This case follows a small helical protein, a minibinder of 84 residues, as it is changed a little at a time against Hfq, a bacterial RNA chaperone, here from Beggiatoa. The target chain, which may be one domain of the protein, reads:

Target: MQLQDGLLKALCDGKVMVSIYLTNGIRLSGRINTYDRYCIVLENDTHTASQVVYKHAISTISPQHATPHATPPQHAVDDKPPHHS

The binder at the outset reads:

Starting design: PSAVERLYEKLKRLIEKYPNFPEASDERAGRFVRELRRIMKEFVDDVSIEDLRRVAYMIFPDNPDAAEFYYVIFGTNLEFLRAQ

Predicted starting complex, target first:
């Protein structure tokens, strides 16, 4: 079962600035313009250039927008089951 | 422990090791991604995308924005591992 379209579609439709981390250690930046089964087209922030990125070469994609506080929990999550409610 | 529980513990520890990942230097961000890939390879056949979302919310039960942020990172990693 392929669910690739769900996450890529959300990033593409949301026009989210992303970092694409390649398996060779290179990081690319831009917005996902379009994609197909094999490739993603990454567009720079001025819309003046595009590059084709093969999905085979990608390790992961991270949103660049500052997510609020990706700070690790200070206490074990398992020690605090859902509160009394 | 189930695959989901083992993955939760490994990803929680990874996130704790890199608390400022989104704002990290290229070197530290690269280390995070490399370790993430190593962990995810262990589970590539044992977990689903829905499992990854559940794991993200287990790590950040009171911060849905952080959970969704890491869900994207975990989920795209898994999807690209499977595409290879």
């Amino acid at each position: 079962m392929q669910l690739q379209d769900g996450l890529l579609k959300a990033l593409c439709d949301g026009k989210v600035m992303v970092s694409i981390y390649l398996t060779n250690g290179i990081r690319l930046s831009g917005r996902i313009n379009t994609y197909d089964r094999y490739c993603i087209v990454l567009e720079n922030d001025t819309h003046t250039a595009s590059q084709v990125v093969y999905k085979h070469a990608i390790s992961t994609i991270s949103p660049q927008h500052a997510t609020p506080h990706a700070t690790p929990p200070q206490h074990a999550v398992d020690d605090k089951p859902p509160h009394h409610s | 422990p189930s695959a989901v529980e083992r993955l939760y513990e490994k990803l929680k520890r990874l996130i704790e090791k890199y608390p400022n990942f989104p704002e990290a230097s290229d070197e530290r961000a690269g280390r995070f991604v490399r370790e993430l890939r190593r962990i995810m390879k262990e589970f590539v056949d044992d977990v689903s995308i829905e499992d990854l979302r559940r794991v993200a919310y287990m790590i950040f039960p009171d911060n849905p924005d952080a959970a969704e942020f890491y869900y994207v990172i975990f989920g795209t990693n898994l999807e690209f591992l499977r595409a290879q």

In its modelled pose, the binder leans on the target mostly through its last helix. There F69, Y71, V72, T76 and F80 meet a largely nonpolar stretch of the target that includes L7, L11, K55, I58, I61 and P63. The backbone of I73 hydrogen-bonds to target T60, and the side chains of N77, E79 and Q84 hydrogen-bond to the target's backbone. Nearer the binder's front end, D26 forms a salt bridge with target R27, F21, A29 and V33 pack on target Y21, and P22 lies against target A70. Structures and binding verdicts alike are computed here; nobody has measured them. Each step below starts from the best design so far, called the template.

Step 1 makes two swaps on the last helix, F69Y and F80W. The F69Y/F80W variant — dropped; it is predicted to bind the target far worse. In the template, F69 packs on target P63 and T67, and F80 on target K55, I58 and I61. The model finds no dependable placement for the variant, so there are no new contacts to read. One swap adds a hydroxyl and the other adds bulk, and either could be at fault.

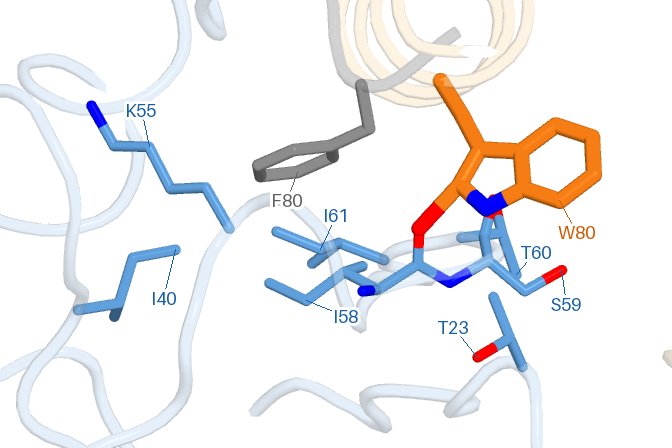
F80W, with the old side chain in gray, the new one in orange and target residues T23, I40, K55, I58, S59, T60 and I61 in blue. Dashes in these pictures mark polar contacts in a single prediction; a bond that most other predictions lack is treated as absent in the text.

Step 2 pairs P19D, in the loop after the first helix, with M58L on the third helix. So, the P19D/M58L variant versus the template: the variant is predicted to bind much more weakly. P19 only grazes target A70 and T71, and M58 has no lasting contact with the target. The variant's own pose is unreliable, and the old contacts don't explain so large a loss.

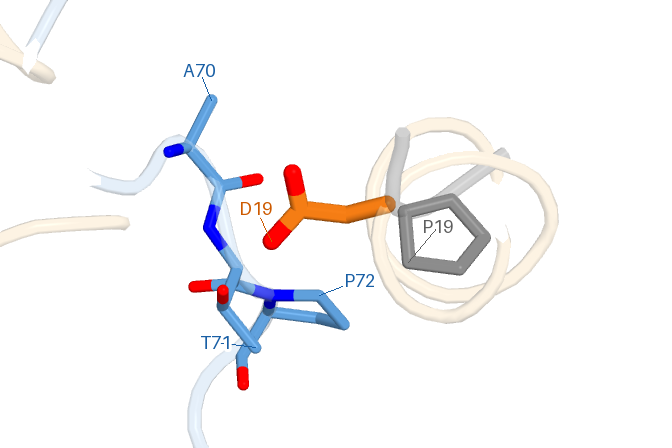
P19D, laid onto the earlier design's pose, near target residues A70, T71 and P72.

Step 3 brings Y70M on the last helix and Q84F at the chain's tail. By the model's reckoning, the Y70M/Q84F variant is a far weaker binder than the template. Y70 packs on target A70, while the side chain of Q84 hydrogen-bonds to the backbone of target H56. Phenylalanine cannot make that hydrogen bond, which may contribute, but no trustworthy pose emerges and the two swaps can't be separated.

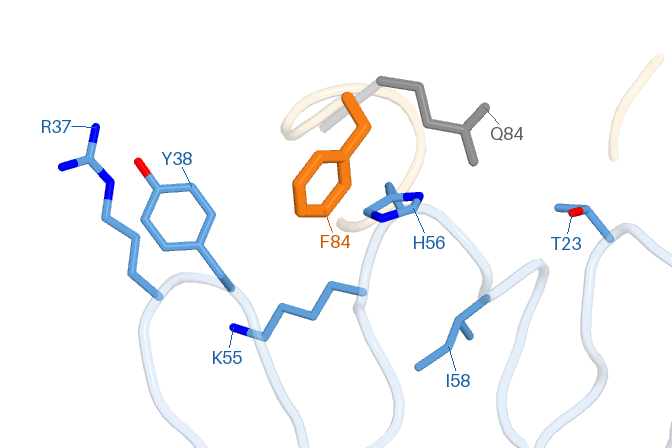
Q84F, with target residues T23, R37, Y38, K55, H56 and I58.

Step 4 tries K12M on the first helix with Q84Y at the tail. Comment attached to K12M/Q84Y: predicted to hurt binding. This time the pose holds. K12 has no steady partner, whereas M12 packs on target P72 and H75. Y84 packs on target H56 but gives up the glutamine's hydrogen bond to that residue's backbone. The added packing evidently doesn't make up for whatever is lost, and the pair hides which swap costs more.

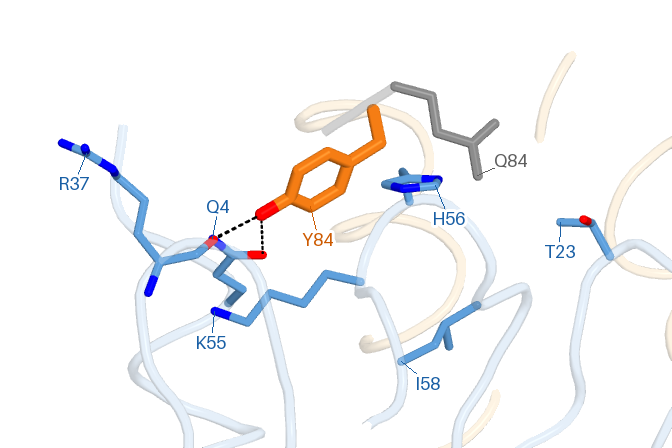
Q84Y, with target residues Q4, T23, R37, K55, H56 and I58.

Step 5 is a single swap, Y71R, on the last helix. The Y71R variant — dropped; the prediction is that it binds the target far worse. Y71 packs on target L7, a purely nonpolar side chain. Arginine brings a positive charge to that spot, and a charge beside leucine gains little to offset leaving water, a likely reason that the model no longer settles on a pose.

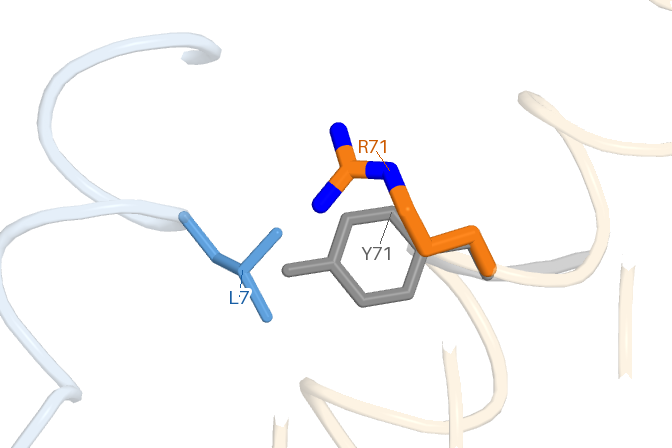
Y71R, laid onto the earlier design's pose, beside target residue L7.

Step 6 combines V72W and E79Q, both on the last helix. So, the V72W/E79Q variant versus the template: the variant is expected to bind more weakly. V72 packs on target L11 and P63; W72 spreads further, over L7, T71, P72 and P73 as well. E79 hydrogen-bonds to the backbone of target Q4, and Q79 only brushes its surroundings. The binder also shifts, and A29 loses target Y21 while F69 loses P63 and T67. The broad tryptophan contact may be bought at the expense of these neighbors.

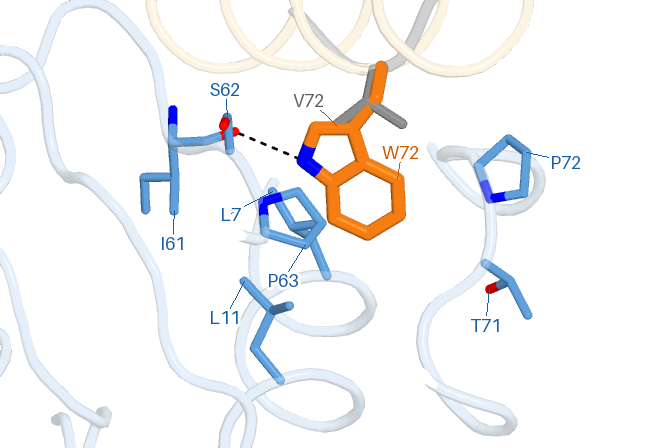
V72W, with the old binder laid onto the new pose and target residues L7, L11, I61, S62, P63, T71 and P72.

Step 7 is P22G, in the loop before the second helix. By the model's reckoning, the P22G variant is a much weaker binder than the template. P22 packs on target A70. Glycine has no side chain to pack and makes the loop more flexible, which probably explains why the pose becomes uncertain.

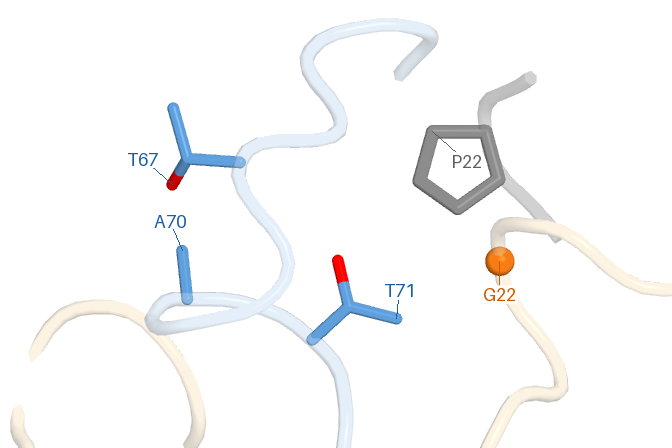
P22G, with target residues T67, A70 and T71.

Step 8 is I49V, on the third helix. Comment attached to I49V: predicted to hurt binding badly. I49 packs on target L3, and valine is merely a slightly smaller nonpolar side chain. The model nevertheless loses confidence in the pose, and that one contact doesn't account for so large a drop.

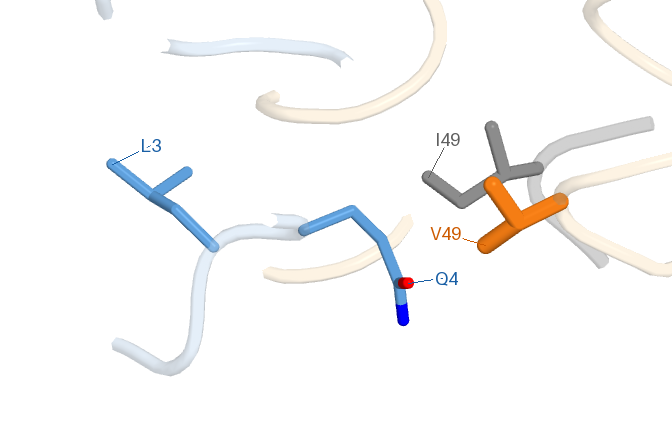
I49V, with target residues L3 and Q4.

Step 9 pairs A66T with E79W on the last helix. The A66T/E79W variant — dropped; it is modelled as binding the target far worse. A66 lies loosely near target P68 and A70, and E79 hydrogen-bonds to the backbone of target Q4. Tryptophan cannot replace a carboxylate's hydrogen bonding, a plausible part of the trouble, though the pose is unsettled and A66T may share the blame.

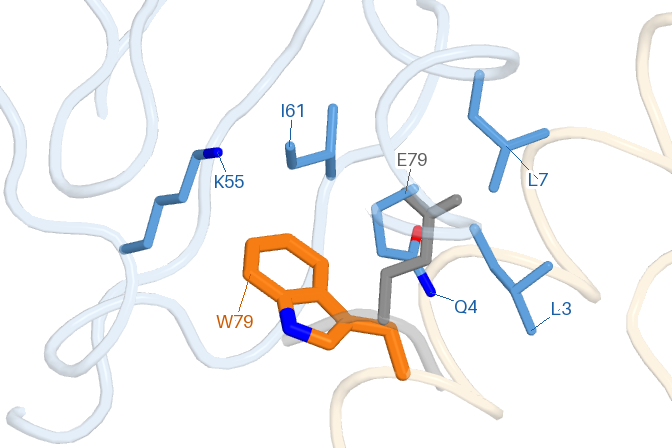
E79W, with target residues L3, Q4, L7, K55 and I61.

Step 10 is F69H, alone. So, the F69H variant versus the template: the variant is predicted to bind far more weakly. F69 packs on target P63 and T67. Histidine is also aromatic but smaller and more polar, so it probably suits the proline less well. No firm pose remains to show where it would go.

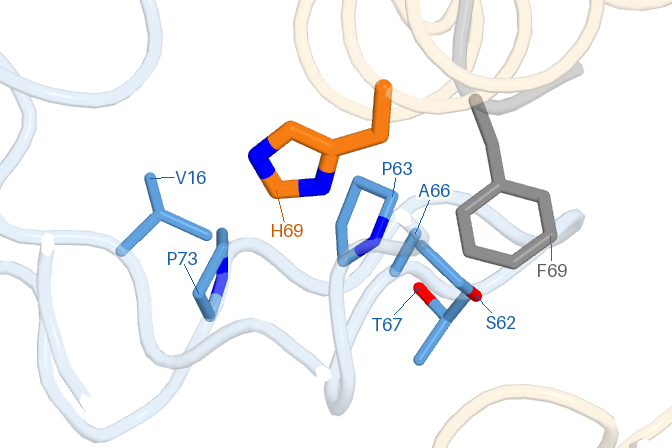
F69H, with target residues V16, S62, P63, A66, T67 and P73.

Step 11 makes two swaps near the end of the last helix, N77H and F80S. By the model's reckoning, the N77H/F80S variant is a far weaker binder than the template. N77 hydrogen-bonds to the backbone of target S59, and F80 packs on target K55, I58 and I61. Serine is too small and polar to replace that packing, a likely contributor, but N77H changes too and the pose can't be relied on.

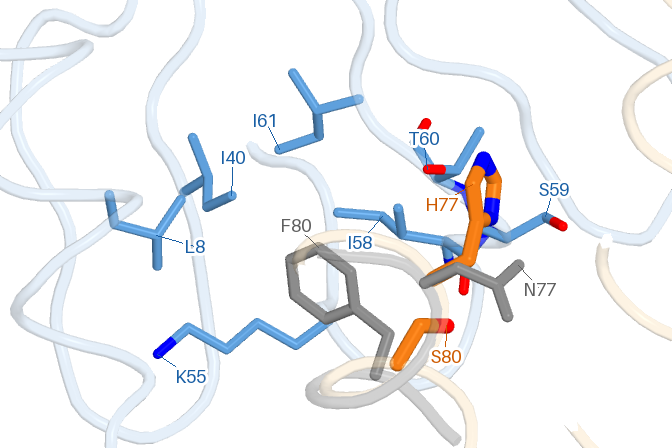
F80S and N77H, laid onto the earlier design's pose, with target residues L8, I40, K55, I58, S59, T60 and I61.

Step 12 pairs Y71F with N77A. Comment attached to Y71F/N77A: predicted to help binding, by a large margin. Both swaps are carried forward. F71 keeps its packing on target L7, now without a hydroxyl, which may suit that nonpolar neighbor. A77 gives up the side-chain hydrogen bond to the backbone of target S59, while its own backbone bonds to target T60. How the gain divides between the two is unknown.

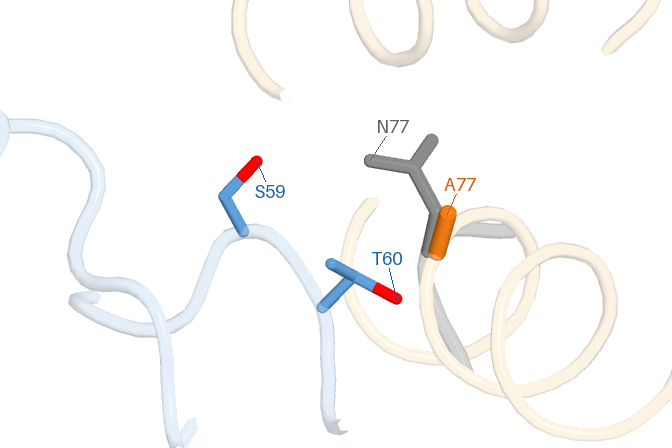
N77A, with target residues S59 and T60.

Step 13 adds V33A on the second helix and I73T on the last. The V33A/I73T variant — kept; it is predicted to bind the target better, and becomes the template. A33 still packs on target Y21 but leaves T60, where L36 now packs. T73 keeps its backbone hydrogen bond to target T60, and its side chain gains one to target S62; a hydroxyl suits this polar spot better than isoleucine's hydrocarbon. The pose shifts, and I49 lets go of target L3 and Q84 of H56. The swaps' separate shares stay unknown.

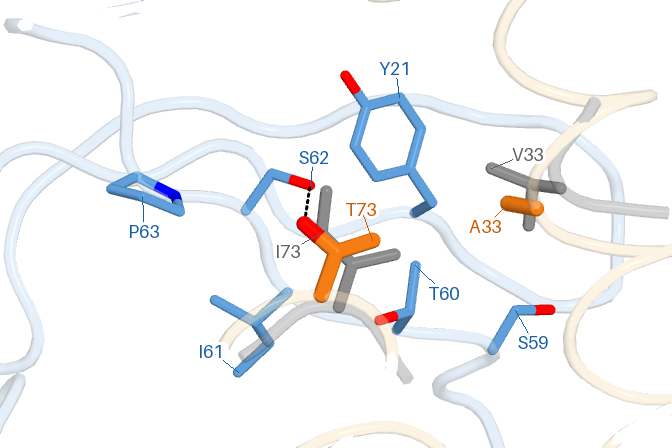
I73T and V33A, with target residues Y21, S59, T60, I61, S62 and P63.

Step 14 joins R37H on the second helix to E79M on the last. So, the R37H/E79M variant versus the template: the variant is expected to bind more weakly. R37 packs on target T23 and S59, and H37 keeps only S59. E79 now hydrogen-bonds to the backbone of target L7; M79 packs on target Q4 and L8 instead. Losing that hydrogen bond may matter, but the pose also shifts, and F80 loses target L8.

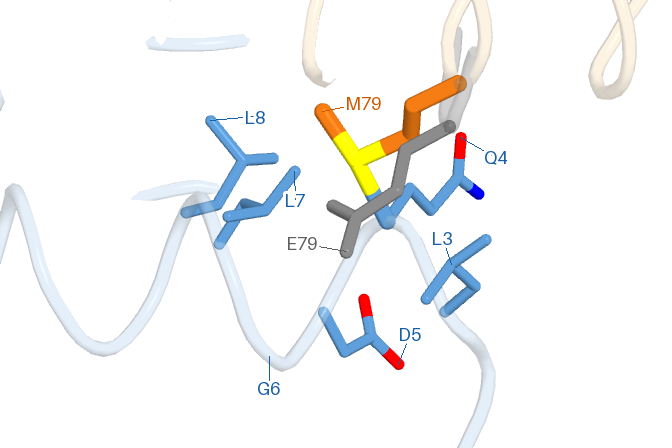
E79M, with target residues L3, Q4, D5, G6, L7 and L8.

Step 15 tries A33S with Y70I. By the model's reckoning, the A33S/Y70I variant is a far weaker binder than the template. S33 still packs on target Y21, and Y70, which only skims target A70 in this template, becomes an I70 with no steady contact. R37 loses target S59, while F21 and A29 gain contacts with target R27. These modest changes don't explain the size of the drop.

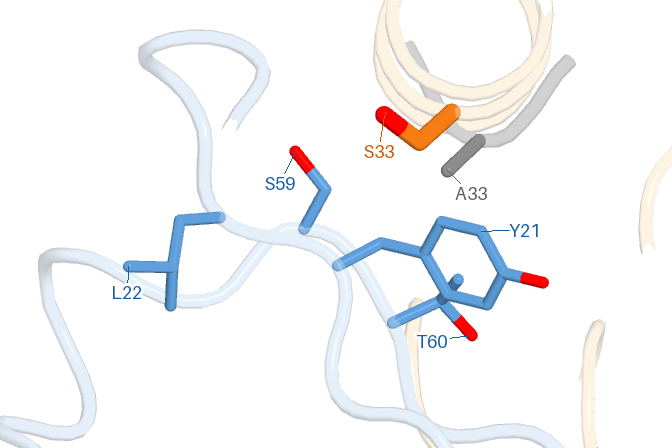
A33S, with target residues Y21, L22, S59 and T60.

Step 16 is F80L, alone. Comment attached to F80L: predicted to help binding, so it is carried forward. F80 packs on target L8, I40, K55, I58 and I61; L80 keeps the last three and drops the others. Leucine remains nonpolar, which fits the site, but the contacts don't show why the smaller side chain should do better.

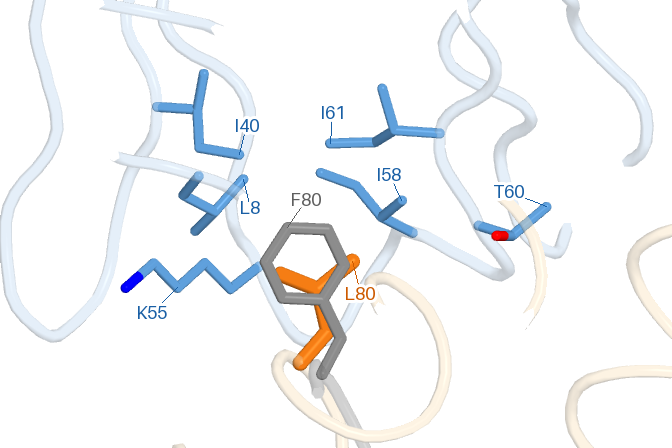
F80L, with target residues L8, I40, K55, I58, T60 and I61.

The step 16 design is the overall best, predicted to bind far better than the starting one. It carries V33A, Y71F, I73T, N77A and F80L:

Final design: PSAVERLYEKLKRLIEKYPNFPEASDERAGRFARELRRIMKEFVDDVSIEDLRRVAYMIFPDNPDAAEFYFVTFGTALELLRAQ

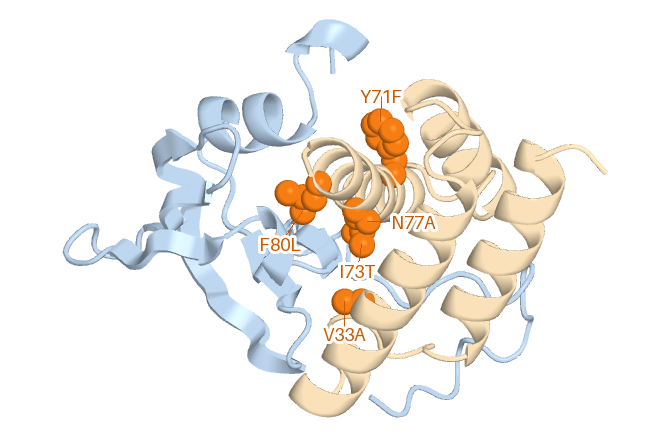
The whole final complex, with the target in pale blue, the binder in pale orange and the side chains that differ from the start as orange spheres.

What the predictions favor, above all, is a last helix with a nonpolar face. Position 69 wants phenylalanine: histidine alone fails there, and tyrosine fails in a pair. Position 71, against target L7, favors an uncharged aromatic, with phenylalanine arriving in a successful pair and arginine failing alone. Position 80 wants a nonpolar side chain of moderate size; leucine is the best tried, while tryptophan and serine appear only in losing pairs. Valine at 72 is the safer choice over tryptophan, again on paired evidence.

Polar groups earn their place where the target offers partners. Threonine at 73 meets target T60 and S62, and glutamate at 79 reaches the target's backbone; its replacements by glutamine, tryptophan and methionine all sit in losing pairs. The hydrogen bonds from N77 and Q84 look less essential, since the design improves in steps where each disappears.

On the second helix, a small alanine at 33 suits target Y21, and serine there comes only in a losing pair. D26 keeps its salt bridge with target R27 throughout the final pose. Proline at 22 should stay, as should isoleucine at 49, although the contacts don't explain the latter. What to avoid is charge against target L7, polar replacements in the nonpolar patch, and extra bulk added for the sake of more contact.